# Fitting a nanobody to a minor capsid protein

A phenylalanine on one of the target's strands lies at the heart of this site, touched by several binder side chains at once. The target is a minor capsid protein from Eubacteriales, possibly just one domain of it, and the binder is a nanobody.

Target sequence: MRIRYKHKLFVRSYKVGYVKSETGAVTESLETGSFFYASLHPIDQRRWRDYATLRPIERHMIIPEGFPDVIQGDKLQMKGDRRMFRVTEARKYPSHMEIEVEVQP

Starting nanobody: EVQLVESGGGLVQAGGSLRLSCAASGSISSFNEVGWYRQAPGKQRVVVASITSSGTTKYSNSVKGRFTISRDNAKNTVYLQMNSLKPEDTAVYYCWLIDRDFDWYWGQGTQVTVSS

Folding the sequences together gives this model.
């Protein structure tokens, strides 16, 4: 069953960088990005559950207004939601973009 | 509801400085993050600088070393000191904040114009 969302979301993107401590340890850092409005659309979770083997992974398709500078590996945060989402795919078409994300534990 | 009011924008020659202020209606010491973004006509809304409740600052690469974000919790005010301004810094600058419930607020913006 497919659930259609018509929500207009405000989204913050982050670029992911890495920092190296004086001891050589490498950790992830979040860099500045942009804010944009988007529509949220769920992806069929049943198919991913079967493929992922153990637990469902919450996934969404984000359709932004315009063409924000978002690529695979970036992270997103949505207004009103304390969870972070990882960009698994960013597809750019002549008239719009499609951004797929999955929730981070 | 939090209200934010920006001020300090204007016209300045390249190489000059401006200090933007953002007055908040609520206590900024209780928010997760406050910052600035800018938008020029036809361009994306780019986060310029932010400061967290713990004092951690972040800057876009285009402004590192030239801009400084700070806050005055007693005055509920966030500042952006902009030095060595360039024509590409021309934009409307918006103050924003993220509260402890991860709701977001922003003001009406203040215009900064840097002439060559």
């Amino acid at each position: 069953m497919r659930i259609r969302y018509k929500h207009k979301l405000f989204v913050r993107s982050y670029k992911v960088g890495y920092v190296k401590s004086e001891t050589g340890a490498v950790t992830e850092s979040l860099e500045t990005g942009s804010f944009f409005y988007a529509s949220l659309h769920p992806i069929d979770q049943r198919r991913w559950r079967d493929y992922a083997t153990l637990r469902p992974i919450e996934r969404h398709m984000i359709i932004p207004e315009g063409f924000p500078d978002v690529i695979q590996g970036d992270k997103l945060q949505m207004k009103g939601d304390r969870r972070m989402f990882r960009v698994t795919e960013a597809r750019k078409y002549p008239s719009h973009m499609e951004i797929e994300v999955e929730v981070q534990p | 509801e939090v209200q934010l009011v920006e001020s300090g924008g204007g016209l300045v020659q390249a190489g000059g400085s401006l200090r933007l202020s953002c007055a908040a209606s609520g206590s900024i010491s209780s928010f997760n993050e406050v910052g600035w973004y800018r938008q020029a006509p036809g361009k994306q809304r780019v986060v310029v600088a932010s400061i967290t409740s713990s004092g951690t600052t972040k800057y876009s690469n285009s402004v590192k070393g030239r801009f400084t974000i700070s806050r005055d919790n007693a005055k509920n005010t966030v500042y952006l000191q902009m030095n060595s301004l360039k024509p590409e810094d021309t934009a409307v600058y918006y103050c924003w904040l993220i509260d402890r419930d991860f709701d977001w607020y922003w003001g009406q913006g203040t215009q900064v114009t840097v002439s060559s």

All structures and binding effects here come from computer prediction, not laboratory measurement. Residues are numbered sequentially along each chain, without an antibody numbering scheme.

In the starting model, binder framework residues Tyr37, Arg45 and Val47 gather around that phenylalanine, target Phe35, while the binder's third variable loop, CDR3, reaches toward target Gln77 through Arg82. Each candidate is compared with the running best, initially the starting nanobody. Mutated positions always belong to the binder.

## Contacts across the three loops

Q: Glu33 in CDR1 forms a salt bridge with target Arg12, and Lys58 in CDR2 hydrogen-bonds to target Leu30's backbone. Trp104 in CDR3 fills a pocket of target Phe10, Val11, Arg12, Phe35, Gln77, Met78 and Lys79, with a backbone hydrogen bond to Lys79. Can I order Glu33 to Val, Lys58 to Asn and Trp104 to Gln together without losing binding?

A: No, predicted binding drops sharply, and no reliable complex emerges. Two charges and a large ring vanish together, so no single mutation can be blamed.

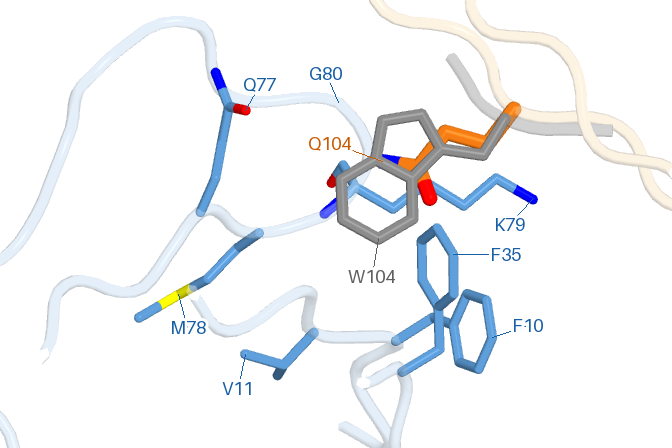
Trp104 to Gln overlaid on the earlier pose near target Phe10, Phe35 and Lys79, with the old side chain gray, the new one orange and target residues blue. Only one of the repeated predictions is pictured each time, with dashes for its possible hydrogen bonds; a bond that most other predictions lack is treated as absent in the text.

Q: Ser50 in CDR2 grazes target Arg12. In CDR3, Arg100 grazes target Arg82, and Asp101 lightly touches Gly80 and Arg82. How would you characterise the outcome of Ser50 to Glu, Arg100 to Tyr and Asp101 to Tyr?

A: Impaired binding is predicted, with an uncertain pose. Larger or differently shaped side chains may crowd the rim, though their effects cannot be separated.

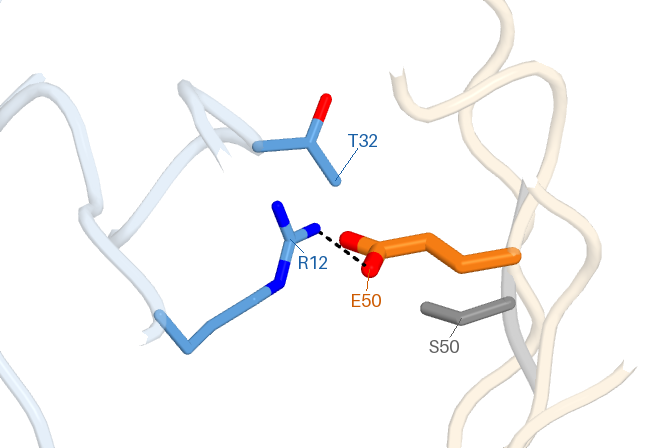
Ser50 to Glu, with target Arg12 and Thr32.

Q: Glu33 pairs with target Arg12, which Ile98 in CDR3 brushes. Phe102, also in CDR3, rests against target Gln77 and Arg82 and shares a backbone hydrogen bond with Gly80. Do Glu33 to Arg, Ile98 to Leu and Phe102 to Glu make a weaker or stronger partner?

A: Much weaker, the prediction suggests, with no dependable placement. Repulsion between binder Arg33 and target Arg12 could contribute, as could the missing ring.

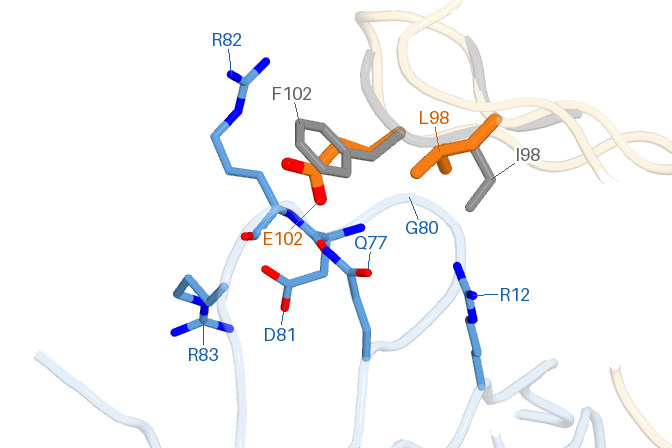
Phe102 to Glu and Ile98 to Leu overlaid on the earlier pose, near target Arg12, Gln77 and Arg82.

## CDR3 and its neighbours

Q: Trp104 occupies the pocket between target Phe10, Phe35 and Met78. Would Trp104 to Phe strengthen the grip?

A: No, it greatly weakens the modelled grip, and the pose becomes unreliable. With the present neighbours, a smaller ring may fit the pocket less snugly.

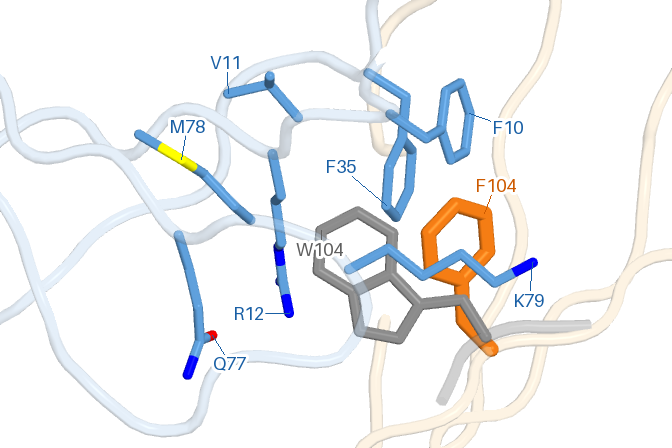
Trp104 to Phe overlaid on the earlier pose, among target Phe10, Phe35 and Met78.

Q: Phe102 lies against target Gln77 and Arg82. Can I safely order Phe102 to Asp?

A: No, predicted binding falls steeply, leaving no trustworthy complex. Aspartate could pair with arginine, but it probably cannot replace a flat ring's packing, and target Asp81 may repel it.

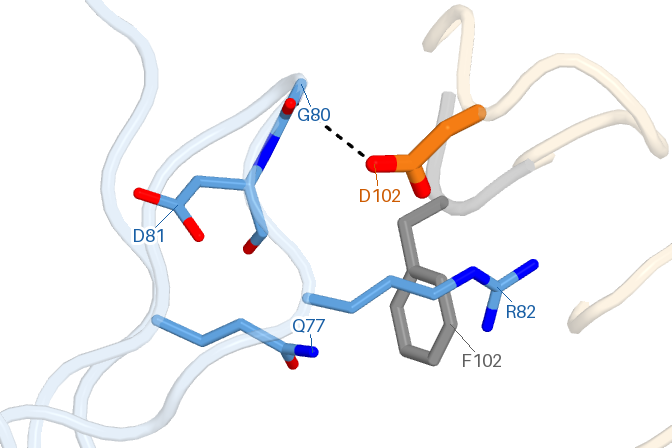
Phe102 to Asp, with target Gln77, Asp81 and Arg82.

Q: Trp104 touches both the strand carrying target Phe10 and the stretch around Met78. What is the binding outcome of Trp104 to Thr?

A: Severely impaired binding is predicted, without a settled pose. Threonine is probably too short to span the pocket and offers little surface to the target's aromatic rings.

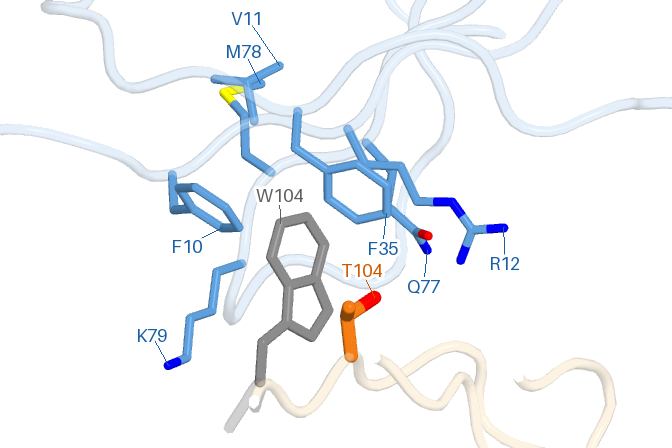
Trp104 to Thr, with target Phe10, Phe35 and Met78.

Q: Asp101 only skims target Gly80 and Arg82. Is the Asp101 to Ser variant a weaker or stronger partner?

A: Apparently neither, by prediction. Serine keeps just a light touch on Gly80, suggesting that the charge contributes little in this design. The running best keeps Asp101.

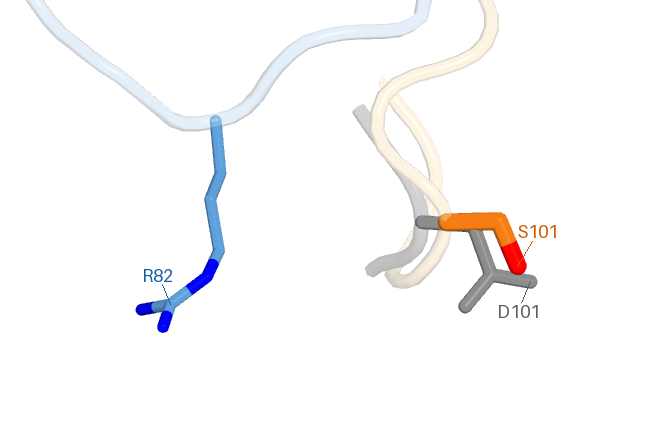
Asp101 to Ser beside target Arg82.

Q: Glu33 pairs with target Arg12, Arg100 brushes target Arg82, and Phe102 leans on Gln77 and Arg82. Would Glu33 to Tyr, Arg100 to Ile and Phe102 to Ile strengthen the grip?

A: No, the predicted grip is far weaker and the placement doubtful. Losing the salt bridge or trading a flat ring for a branched chain could each matter.

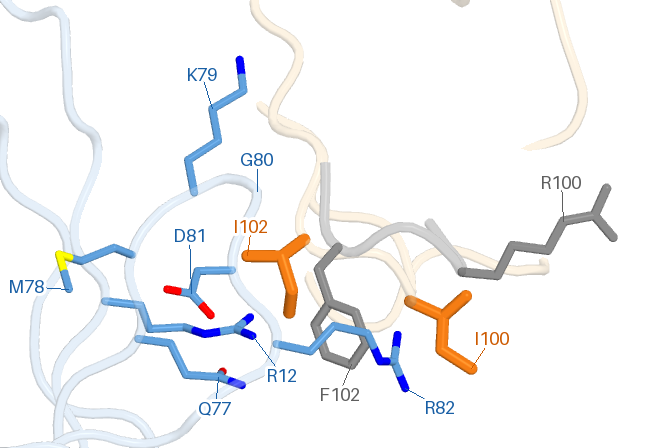
Phe102 to Ile and Arg100 to Ile, with target Arg12, Gln77 and Arg82.

Q: Phe102 contacts target Gln77 and Arg82, and its backbone bonds to Gly80. Can I order Phe102 to Tyr without worrying about binding?

A: Yes, binding is predicted to improve. Tyrosine keeps the backbone bond and now lies against Gly80, Asp81 and Arg82 instead of Gln77 and Arg82. It preserves the ring, and its hydroxyl plausibly suits this polar loop. This candidate becomes the running best.

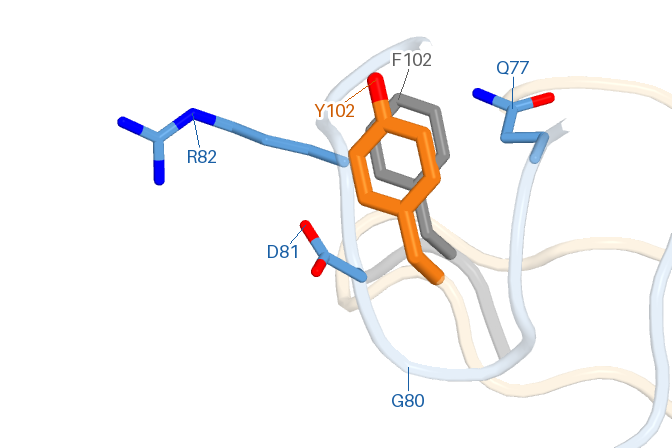
Phe102 to Tyr, with target Gln77, Gly80, Asp81 and Arg82.

Q: With Tyr102 present, Trp104 still fills the pocket by target Phe10 and Phe35, though without its backbone bond to Lys79. How would you characterise Trp104 to Phe here?

A: Predicted binding is badly impaired, and no convincing pose forms. Tyr102 apparently does not compensate for the smaller ring.

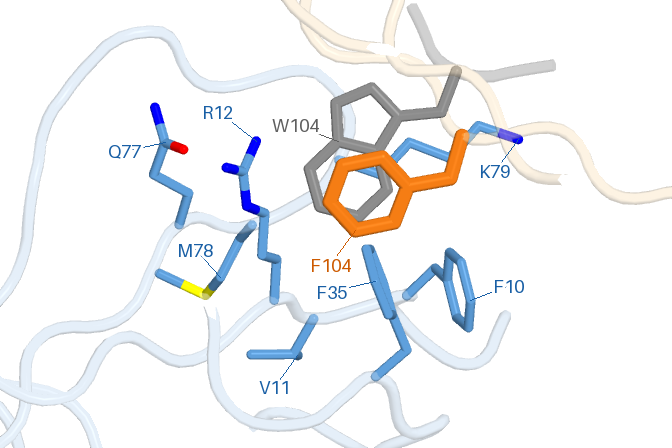
Trp104 to Phe, with target Phe10, Arg12, Phe35 and Lys79.

## Around target Arg12, Phe35 and the flanking loop

Q: Glu33 forms a salt bridge with target Arg12. Is the Glu33 to Asp variant a weaker or stronger partner?

A: Much stronger, according to the model. The salt bridge survives, while binder Lys58 trades its bond to target Leu30 for a hydrogen bond to Ser29 and a salt bridge with Glu31. Tyr102 stops packing against target Gly80. The shorter acid may let this version of the binder settle differently. Asp33 joins Tyr102 in the running best.

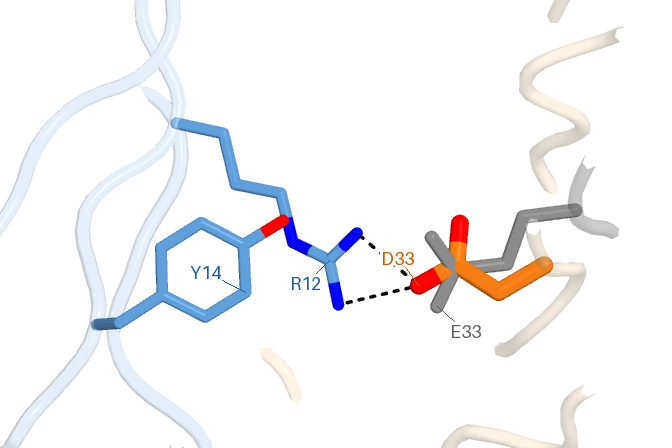
Glu33 to Asp, with target Arg12 and Tyr14.

Q: Tyr102 rests on target Asp81 and Arg82, with its backbone bonded to Gly80. Would Tyr102 to Trp strengthen the grip?

A: No, the computed grip is far weaker, with no secure pose. The double ring is probably too bulky for a spot that accommodates phenylalanine or tyrosine.

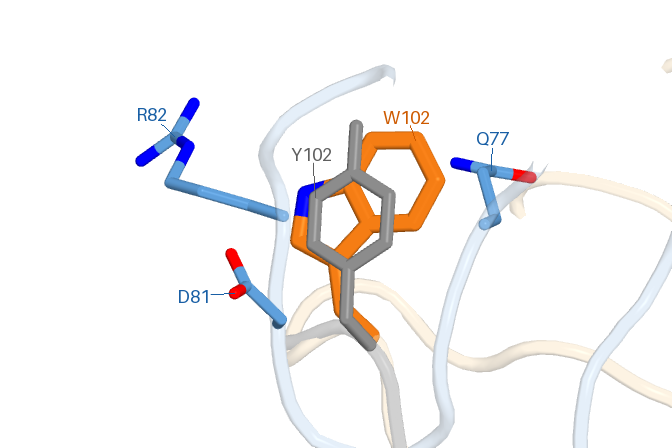
Tyr102 to Trp overlaid on the earlier pose, near target Gln77, Asp81 and Arg82.

Q: Trp96 in CDR3 presses on target Arg12 and Phe35. Can I order Trp96 to Tyr without losing binding?

A: Yes, predicted binding holds about steady. Tyrosine still meets Phe35 and hydrogen-bonds to Arg12, while binder Val47 gains contact with Arg12. These gains may offset the lost ring surface. The running best keeps Trp96.

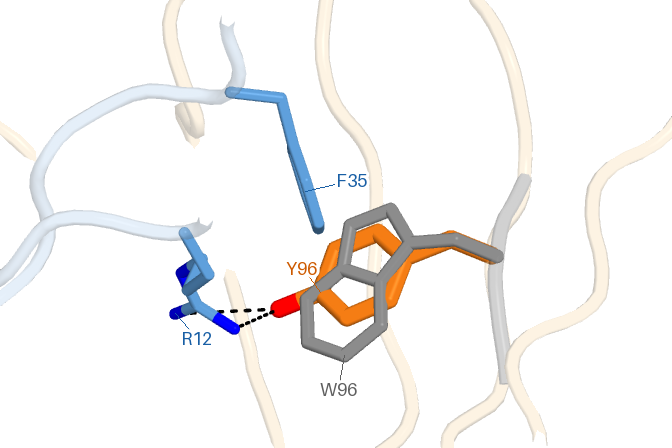
Trp96 to Tyr, with target Arg12 and Phe35.

Q: Trp104 remains in its pocket, sharing target Arg12 and Phe35 with binder Trp96. What is the outcome of Trp104 to Phe now that Asp33 is present?

A: Heavily impaired binding is predicted, again without a reliable complex. The shorter acid does not appear to make the smaller ring acceptable.

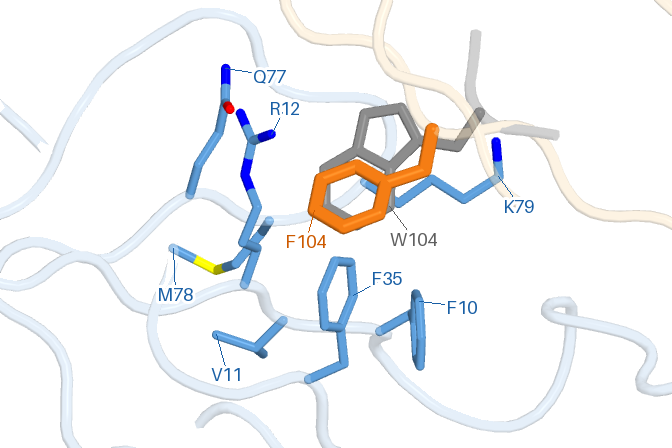
Trp104 to Phe, with target Val11, Arg12, Phe35 and Met78.

## The polar rim and the aromatic centre

Q: Lys58 hydrogen-bonds to target Ser29 and pairs with Glu31. Is the Lys58 to Tyr variant a weaker or stronger partner?

A: Far weaker, it appears from the prediction, and its placement is uncertain. Tyrosine lacks the positive charge and flexible reach that probably suit this acidic edge.

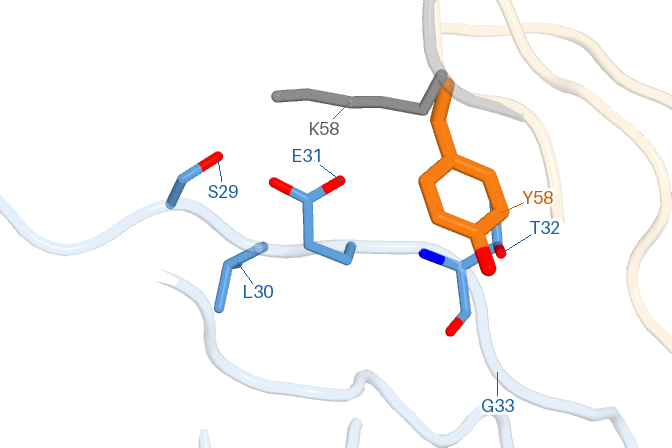
Lys58 to Tyr overlaid on the earlier pose, near target Ser29, Leu30 and Glu31.

Q: Ile98 makes only glancing contact with target Arg12. Would Ile98 to Glu strengthen the grip?

A: No, it weakens the predicted grip. Glutamate forms no salt bridge with Arg12 and merely brushes target Gln77. Binder Lys58 also gives up target Ser29 and Glu31, returning to Leu30's backbone. The unpaired charge may shift the binder's seating.

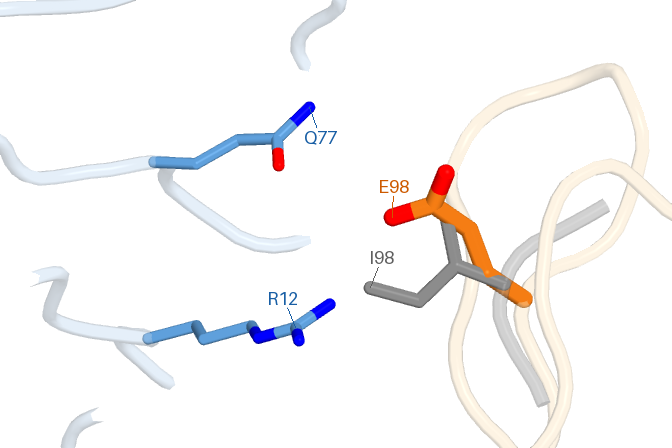
Ile98 to Glu, with target Arg12 and Gln77.

Q: Asp33 pairs with target Arg12, Trp96 presses on Arg12 and Phe35, and Trp104 fills the adjoining pocket. Can I order Asp33 to Glu, Trp96 to Tyr and Trp104 to Phe together without losing binding?

A: Yes, binding is predicted to improve, and this becomes the running best. Glu33 keeps the salt bridge and also packs against and hydrogen-bonds to target Tyr14. Tyr96 rests on Phe35, while Phe104 keeps the pocket contacts and regains the backbone bond to Lys79. Binder Val47 and Ile98 now press on target Arg12, and Tyr102 reaches Gln77.

The earlier candidate with Glu33, Tyr102 and Phe104 fared badly and differs from this one only in having Trp96. Tyr96 therefore appears to make Phe104 workable, perhaps by letting the rings repack around target Phe35.

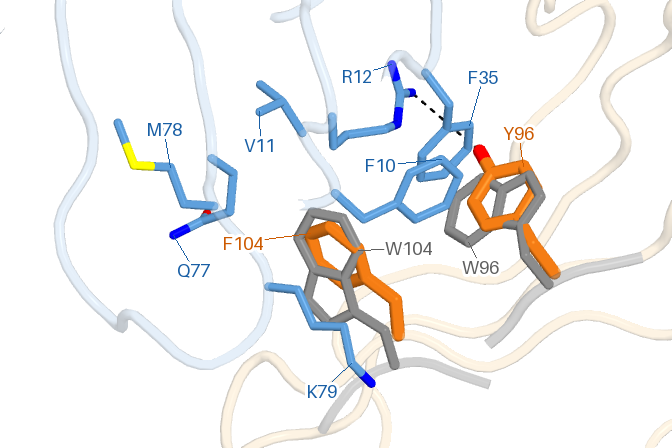
Trp104 to Phe and Trp96 to Tyr, with target Phe10, Arg12, Phe35 and Lys79.

## What this target wants

That last candidate is the best overall, with a confidently modelled interface and far better predicted binding than the start. Its net mutations are Trp96 to Tyr, Phe102 to Tyr and Trp104 to Phe.

Final nanobody: EVQLVESGGGLVQAGGSLRLSCAASGSISSFNEVGWYRQAPGKQRVVVASITSSGTTKYSNSVKGRFTISRDNAKNTVYLQMNSLKPEDTAVYYCYLIDRDYDFYWGQGTQVTVSS

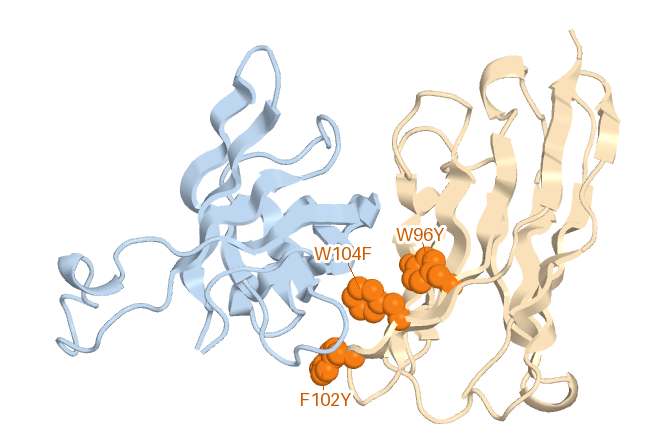
The whole final complex, with the target pale blue, the binder pale orange and side chains that differ from the start as orange spheres.

The predictions favor an aromatic centre around target Phe10 and Phe35, with binder positions 96 and 104 chosen as a pair. Tyr96 with Phe104 appears in the best design, and Trp104 accepts either ring tried at 96. At binder position 102, they favor a single ring against target Arg82, preferably tyrosine.

Around that centre, the models favor an acid at binder position 33 for target Arg12, its best length apparently depending on its neighbours. They also favor Lys58 facing target Glu31, and Ile98 over an acid. Binder Asp101 and Asp103 pair with target Arg82 and Lys79 in the final model, although Asp101 seemed dispensable earlier. Framework residues Tyr37, Arg45, Val47 and Trp106 supply further packing, with backbone bonds from Arg45 and Val47 to target Phe35 and Gly33, but none was varied.

In the binder, the predictions argue against Phe104 alongside Trp96, a small polar residue at 104, aspartate or tryptophan at 102, glutamate at 98 and tyrosine at 58.